# Changes to an antibody Fv against a bacterial Cro/Cl family transcriptional regulator

The target is a bacterial Cro/Cl family transcriptional regulator: MEPLLRAVSLAGGQTALARRIGKTQSHVAQWLRRGRVGPTACIPIETALGGQVTRYELRPDVFGKPPPSSPPWPSEALR

The starting Fv, numbered sequentially along each chain, is: VH: QVQLQQPGTELVNPGASLKMSCKTSGYNFTDSLIHWVKQTPGQGLEWIGAIFPYDDKTSYSQKFKGKATLTTDTSSSTAYMQLSSLTSEDSAVYYCARQDMDEKIYWGQGTSVTVSS VL: QIVLTQSPSSLAVSVGEKVTLSCKSSQSFSGGNYGDDDLAWYQQKSGRSPKLLLHWVDTRASGVPDRFTGSGSGTDFTLTISSVKAEDLAVYYCQQQDGLRLTFGGGTKLEIK

Predicted complex (target, then binder):
């Protein structure tokens, strides 16, 4: 629940998040009412928010732990 | 219109491998999760595994690890399942099924596999 | 592993009757953080693939008539057909999802007298 609420906040609301992932506000409202995002929406949300909310946060039961960070530069530069 | 097209029937010899296709259309292939499900006469529906076309991440039922291998070809919007070392116990109808962002699952028409004894 | 038990295994009813099909889960599906129930119902007619009727317990898929309704929570779920039609002859399956794994009930065969 908390990661989805953060995604909604970062996008600027339910309608704004929905628009960025090609869905309707009603879809986002249903996820909020159910308390979880469907497995297939996690990557679109992550992509739309530039990784600020990840698939691993949204559905840890589906995606497990994130892989070890291995960016082209030090991981502290990714904050 | 979303479609998942599967070959209707496959006749195969014991011990062979079979790679079956699930050609999709009517949606963005990488925005979905593809499940594979086995149905035998008198038995219900058994989940085999799933694949994310976005990054080819797979998950398998323990029963089907070593038996089934899931792959995709994004350029043709096609998912594949390969079954190895076929026996008569593998004779079944095999479905591919698409799960959308609302977790709704839509099924292909199924491939009826018969392994001759 | 979740086990879904459907009852009855089969039944025969007349056109126009109300039918209630049961699906019971071996585990409460409250998903740790949420009281969310990830239950779907499918209709499978002979020789056909399963067709989605309901998802998220009670949300009808597009094109599904309103005589099909779902209810329940926790471990006990029902599919109700308010007035059965001849075309409703089928096997009905319930399904839950745990992570990526799909678990299916054994099915209920609905016959028309």
């Amino acid at each position: 629940m908390e990661p989805l609420l953060r995604a909604v906040s970062l996008a600027g609301g339910q309608t704004a998040l929905a628009r960025r992932i090609g869905k309707t506000q009603s879809h986002v409202a249903q996820w909020l009412r159910r308390g979880r995002v469907g497995p297939t929406a996690c990557i679109p949300i992550e992509t739309a928010l530039g990784g600020q909310v990840t698939r691993y946060e949204l559905r840890p039961d589906v995606f497990g732990k994130p892989p070890p960070s291995s960016p082209p530069w030090p991981s502290e530069a990714l904050r | 219109q979303v479609q998942l097209q599967q070959p209707g029937t496959e006749l195969v010899n014991p011990g062979a491998s079979l790679k079956m296709s699930c050609k999709t259309s009517g949606y963005n292939f990488t925005d979905s999760l593809i499940h594979w499900v086995k149905q035998t006469p008198g038995q219900g529906l058994e989940w085999i595994g799933a694949i994310f076309p976005y990054d080819d991440k797979t998950s398998y039922s323990q029963k089907f690890k070593g038996k089934a291998t899931l792959t995709t070809d994004t350029s043709s919007s096609t998912a594949y399942m390969q079954l190895s070392s076929l026996t008569s116990e593998d004779s079944a109808v095999y479905y591919c099924a698409r799960q959308d962002m609302d977790e709704k699952i839509y099924w292909g028409q199924g491939t009826s596999v018969t392994v001759s004894s | 592993q979740i086990v879904l038990t459907q009852s009855p295994s089969s039944l025969a009813v007349s056109v126009g009757e109300k039918v209630t099909l049961s699906c019971k889960s071996s585990q409460s599906f409250s998903g740790g953080n949420y009281g969310d129930d990830d239950l779907a119902w499918y209709q499978q007619k002979s020789g056909r693939s399963p067709k989605l009727l309901l998802h998220w317990v009670d949300t009808r898929a597009s094109g599904v008539p309103d005589r099909f309704t779902g209810s329940g929570s926790g471990t006990d779920f029902t599919l109700t057909i308010s007035s059965v039609k001849a075309e409703d002859l089928a096997v009905y399956y319930c399904q839950q999802q745990d992570g990526l794994r799909l678990t299916f009930g054994g099915g209920t065969k609905l016959e028309i007298k």

Every structure and every statement about binding here comes from computation rather than measurement.

## Heavy D31V

This change in CDR-H1 is predicted to impair binding. Heavy Asp31 only grazes target Thr40, yet the valine variant cannot be placed reliably on the target. So faint a contact does not explain the result, and the parent sequence stays.

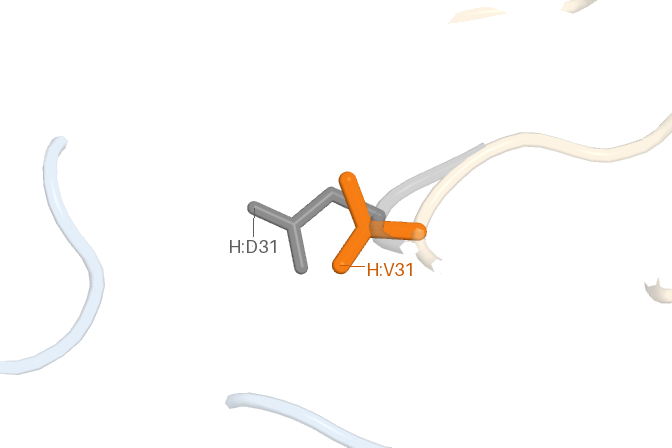
Heavy D31V, with the old side chain gray and the new one orange; target residues, blue in these close-ups, are too distant to appear. Here and below, any dashes link polar atoms that lie close in one sampled model; a bond that most other predictions lack is treated as absent in the text.

## Light W56L and L100M

Together these changes are expected to reduce affinity, and both are dropped. Light Trp56 in CDR-L2 rests against target Gln30 and Arg34, and light Leu100 in CDR-L3 against target Pro39 and Val62. The variant's pose is uncertain. Losing the broad indole face could matter, but so could reshaping the leucine.

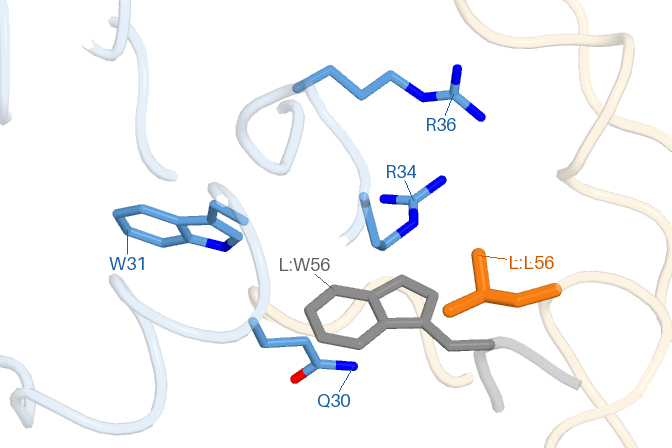
Light W56L beside target Gln30, Trp31, Arg34 and Arg36.

## Heavy F52D

With aspartate at this CDR-H2 position, the Fv is predicted to bind more weakly. Heavy Phe52 covers a nonpolar patch of target Pro39, Val62 and Phe63, where a carboxylate would probably shed water without finding a partner. No dependable pose emerges, and phenylalanine stays.

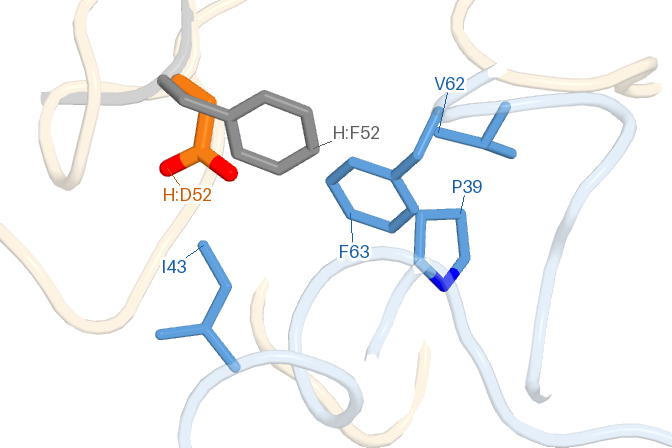
Heavy F52D, overlaid on the earlier pose, near target Pro39, Ile43, Val62 and Phe63.

## Heavy D102N

This CDR-H3 change is predicted to impair binding and is discarded. Heavy Asp102 touches and hydrogen-bonds to target His27. Asparagine is similar in size but may be a poorer acceptor, although its unresolved pose leaves that explanation tentative.

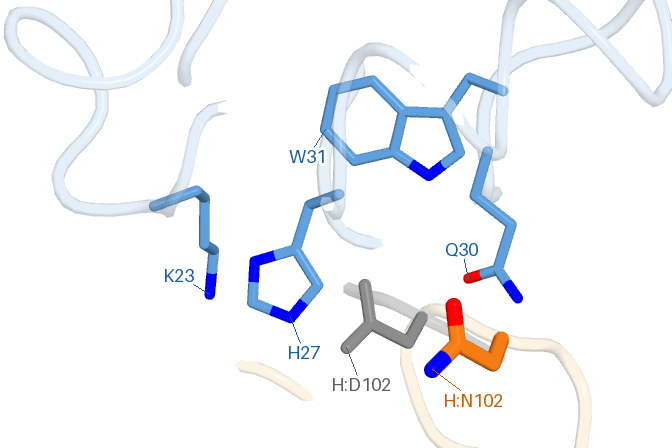
Heavy D102N with target Lys23, His27, Gln30 and Trp31.

## Heavy D55T

Threonine here is expected to reduce affinity. Heavy Asp55 in CDR-H2 forms a salt bridge with target Arg55, which a neutral side chain cannot reproduce. The variant has no trustworthy pose, plausibly for that reason, and aspartate is kept.

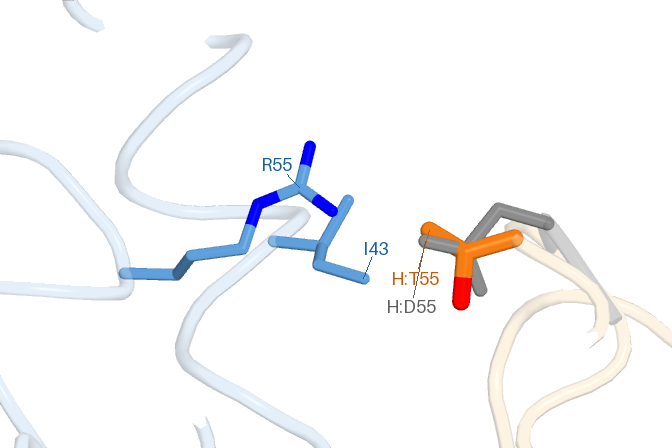
Heavy D55T, overlaid on the earlier pose, beside target Ile43 and Arg55.

## Heavy E103G and light D38Y

The double variant is predicted to bind more weakly and is set aside. Heavy Glu103 in CDR-H3 lies against target Gly38 and Pro39, while light Asp38 in CDR-L1 forms a salt bridge with target Arg36. The variant's placement is unclear. Removing two acids near a basic loop may be costly, but their effects cannot be separated.

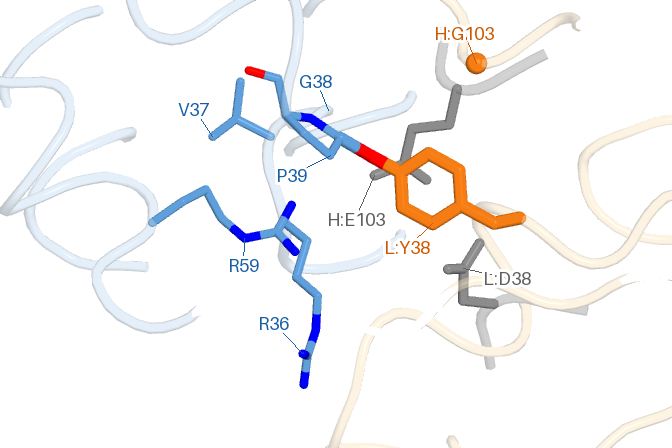
Heavy E103G and light D38Y around target Arg36, Val37, Gly38, Pro39 and Arg59.

## Heavy Y54H and light D36Y

This pair is predicted to improve binding and enters the parent sequence. Heavy His54 preserves the tyrosine's contact with target Ile43. In CDR-L1, light Asp36 touches target Arg34, whereas its tyrosine replacement meets target Arg36. Aromatic rings can pack well against arginine, but this step cannot assign credit to either change.

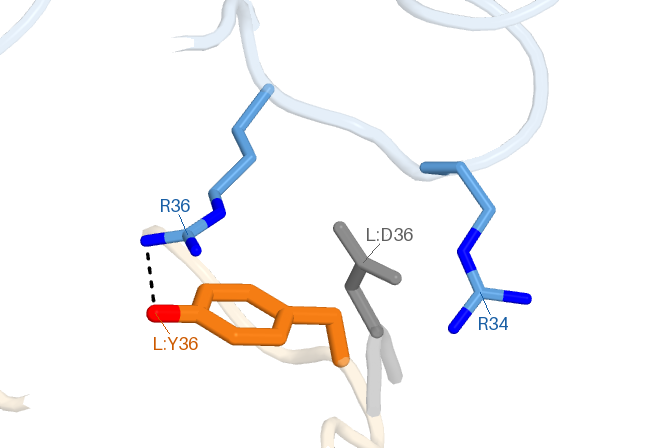
Light D36Y with target Arg34 and Arg36.

## Heavy D102M

Methionine is expected to enhance affinity and is carried forward. In the current parent sequence, heavy Asp102 scarcely reaches target His27, while methionine lies across target His27, Gln30 and Trp31. A long, flexible, nonpolar side chain appears to suit this partly aromatic surface.

The surroundings also shift. Heavy Asp31 gains a salt bridge with target Lys23 and a backbone hydrogen bond to target Thr40, and heavy Leu33 meets target Pro39. Heavy His54 leaves target Ile43, and heavy Met101 loses its backbone hydrogen bond to target Thr40.

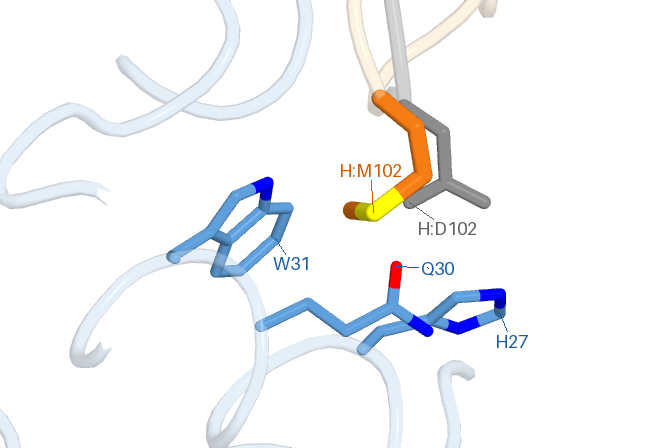
Heavy D102M beside target His27, Gln30 and Trp31.

## Heavy D31S

This change is predicted to impair binding, so aspartate remains. Heavy Ser31 merely brushes target Thr40 and Pro44, giving up the salt bridge to target Lys23 and the hydrogen bond to target Thr40. Heavy Leu33 also leaves target Pro39, and contacts gained by heavy His54 and Met101 apparently cannot compensate. Like valine earlier, serine lacks the charge this position seems to favor.

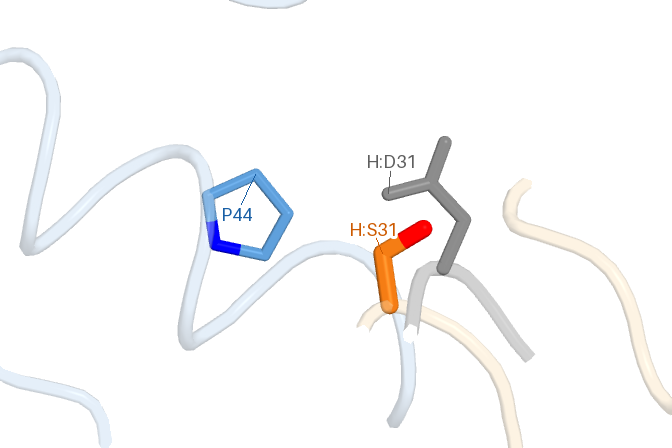
Heavy D31S near target Pro44, with the earlier binder overlaid on the new pose.

## Heavy L33Y

The tyrosine variant is predicted to bind much more weakly and is rejected. Heavy Leu33 in CDR-H1 sits against target Pro39 and Thr40. With the larger, rigid ring, no reliable complex is obtained, which suggests that space here is limited.

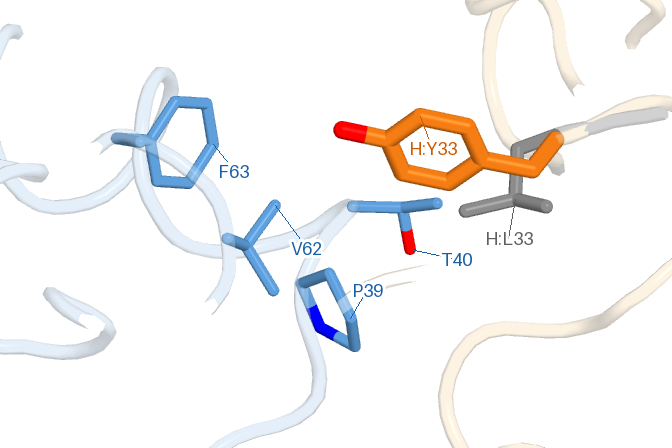
Heavy L33Y among target Pro39, Thr40, Val62 and Phe63.

## Heavy K57L and M102D

These changes are expected to reduce affinity, and neither is retained. In CDR-H2, heavy Leu57 settles against target Phe63, which lysine only skims. Heavy Asp102 hydrogen-bonds to target His27 but loses methionine's reach to target Gln30 and Trp31. Light Tyr34 gains a contact, while heavy Asp31, Leu33 and Phe52 lose some. Undoing the earlier methionine change is the likelier cause, though it is not isolated here.

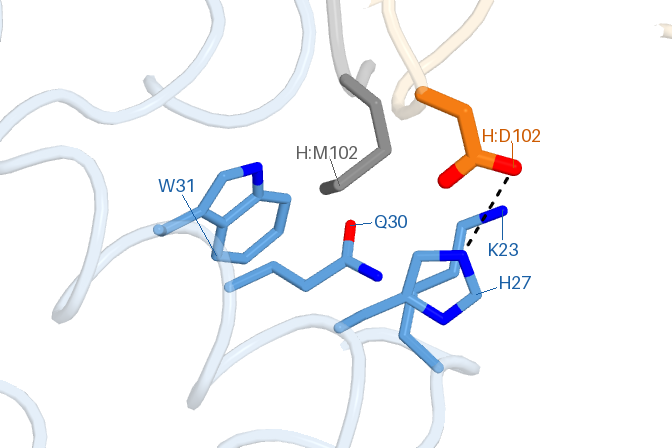
Heavy M102D with target Lys23, His27, Gln30 and Trp31.

## Light G35V

Valine at this CDR-L1 position is predicted to impair binding, and glycine stays. Neither residue touches the target consistently, and heavy His54 even regains target Ile43. The contacts therefore offer no explanation; the loop may need glycine's flexibility.

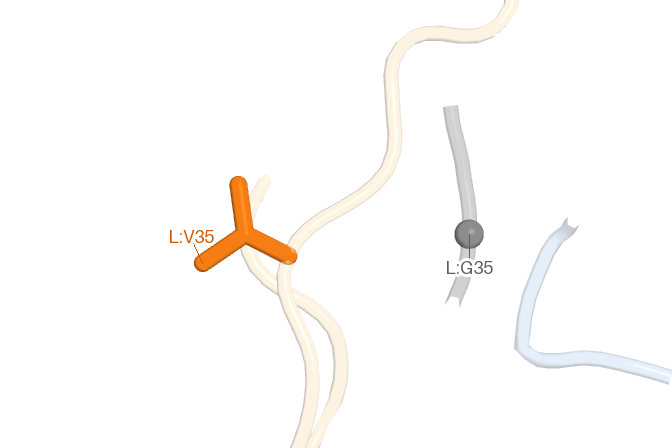
Light G35V, with the earlier binder overlaid on the new pose and no target residue close enough to draw.

## Heavy M101D

Predicted affinity is essentially unchanged, and the parent sequence keeps methionine. Heavy Met101 in CDR-H3 contacts target Lys23, Trp31 and Ala41, with a backbone hydrogen bond to Trp31. Aspartate keeps the Trp31 interactions and adds a salt bridge to target Lys23, a hydrogen bond to target His27 and a main-chain bond with target Gly38, while heavy Glu103 loses contact with that glycine. The polar gains may just offset lost packing and the cost of burying a charge.

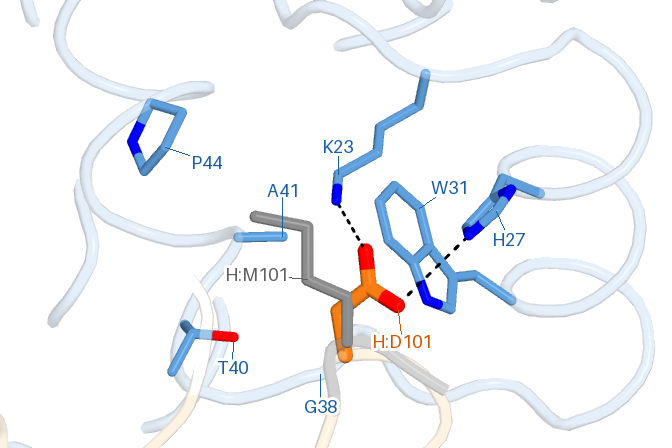
Heavy M101D among target Lys23, His27, Trp31, Gly38, Thr40, Ala41 and Pro44.

## Heavy T30Y

This CDR-H1 change leaves predicted binding about the same and is not adopted. Both threonine and tyrosine make only glancing contact with target Thr40, so the ring seems to find nothing further to cover.

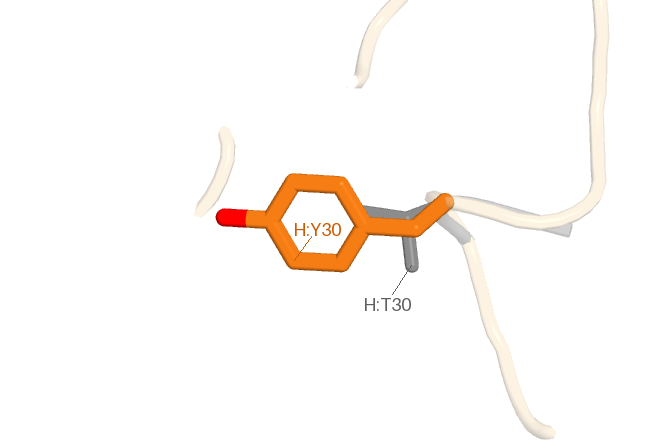
Heavy T30Y, with no target residue near enough to appear.

## Light Y34G

The glycine variant is predicted to bind more weakly, so tyrosine stays. Light Tyr34 in CDR-L1 now only brushes target Arg34 and Gly35, and glycine makes no lasting contact. That small loss hardly explains the outcome, and a looser loop may contribute.

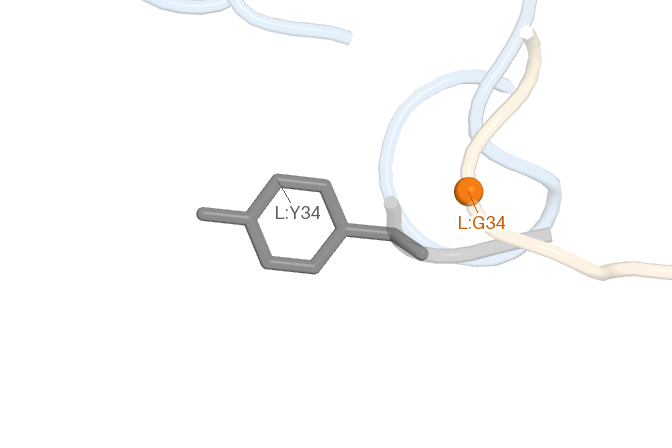
Light Y34G, with the earlier binder overlaid on the new pose and no target residue close enough to draw.

## Heavy F52L

Leucine is predicted to improve binding and joins the parent sequence. It keeps phenylalanine's contacts with target Pro39 and Phe63 but gives up target Thr40 and Val62. Nearby, heavy His54 gains target Ile43 and Pro44, and heavy Asp55 also reaches target Ile43. A smaller side chain that stays nonpolar, unlike the earlier aspartate, may let CDR-H2 settle closer.

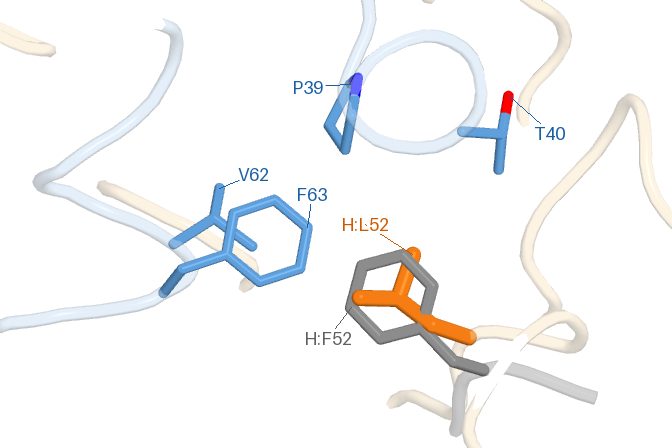
Heavy F52L beside target Pro39, Thr40, Val62 and Phe63.

## Heavy H54L and E103D

This pair is expected to reduce affinity sharply and is discarded. Heavy Leu54 retains histidine's contacts with target Ile43 and Pro44. Heavy Glu103 by now forms salt bridges with target Arg36 and Arg59, and aspartate, one methylene shorter, makes neither. Heavy Leu33 and Leu52 also lose target Pro39, despite a few new contacts elsewhere. The shortened acid is the more plausible cause, although neither change is tested alone.

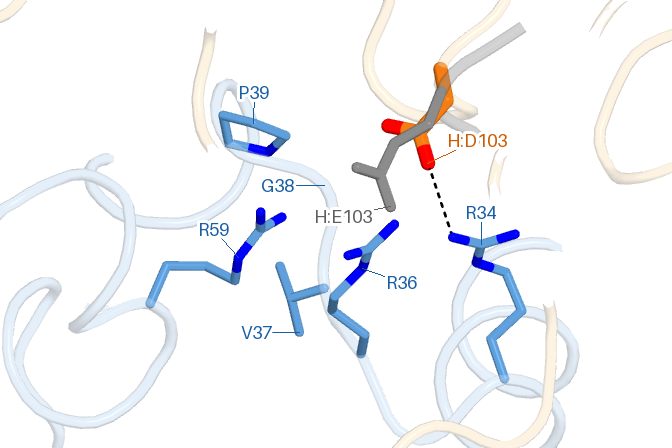
Heavy E103D with target Arg34, Arg36, Val37, Gly38, Pro39 and Arg59.

## Heavy K57L and light Y36D

Binding is predicted to weaken with these changes, and the parent sequence stands. Heavy Leu57 adds target Val62 to the lysine's contact with target Phe63, but heavy His54 loses target Pro44. At light position 36, neither tyrosine nor aspartate holds a steady contact. The contacts do not reveal which change is responsible.

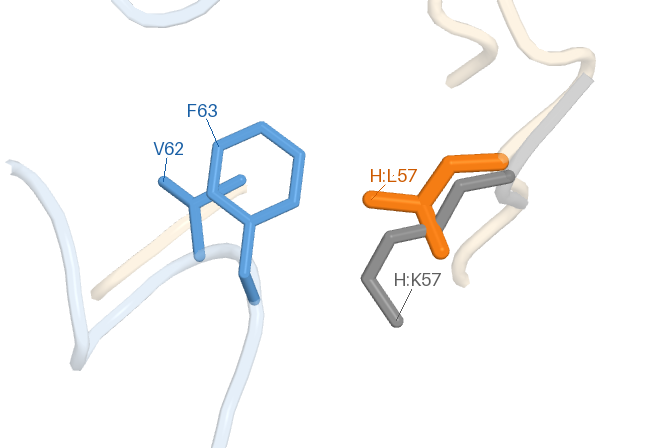
Heavy K57L beside target Val62 and Phe63.

## The final design and the target's preferences

The best design carries heavy F52L, Y54H and D102M and light D36Y. It is predicted to bind far more tightly than the starting Fv, with a confidently modelled interface.

Its sequence is: VH: QVQLQQPGTELVNPGASLKMSCKTSGYNFTDSLIHWVKQTPGQGLEWIGAILPHDDKTSYSQKFKGKATLTTDTSSSTAYMQLSSLTSEDSAVYYCARQDMMEKIYWGQGTSVTVSS VL: QIVLTQSPSSLAVSVGEKVTLSCKSSQSFSGGNYGYDDLAWYQQKSGRSPKLLLHWVDTRASGVPDRFTGSGSGTDFTLTISSVKAEDLAVYYCQQQDGLRLTFGGGTKLEIK

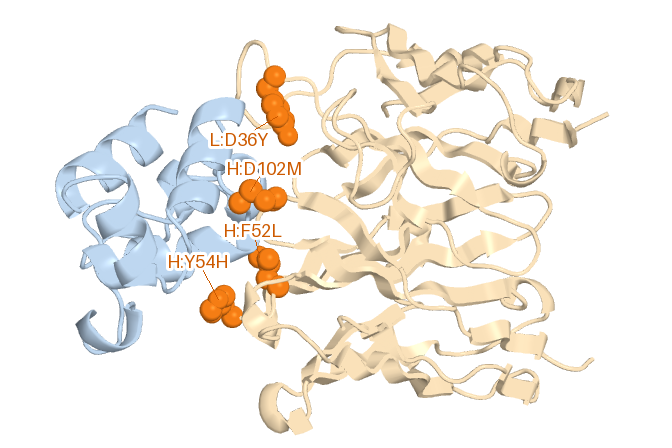
The final complex, with the target pale blue, the binder pale orange and the side chains that differ from the start as orange spheres.

The predictions favor compact nonpolar residues around target Pro39, supplied by leucines at heavy 33 and 52, and methionine at heavy 102 across target His27, Gln30 and Trp31. Heavy His54 covers target Ile43 and Pro44, while light Trp56 and Leu100 meet target Arg34 and Val62, respectively. Heavy 101 accepts either methionine or aspartate.

They also favor acids opposite the target's basic residues: heavy Asp31 for Lys23, heavy Asp55 for Arg55, heavy Glu103 for Arg36 and Arg59, and light Asp38 for Arg36. Evidence for the last two acids, as for heavy His54 and light Trp56 and Leu100, comes only from paired changes.

The modelled outcomes argue against removing or shortening these acids, placing a bulky ring at heavy 33 or putting an acid at heavy 52. Light Tyr34 and Gly35 also appear best preserved, even though they make little direct contact with the target.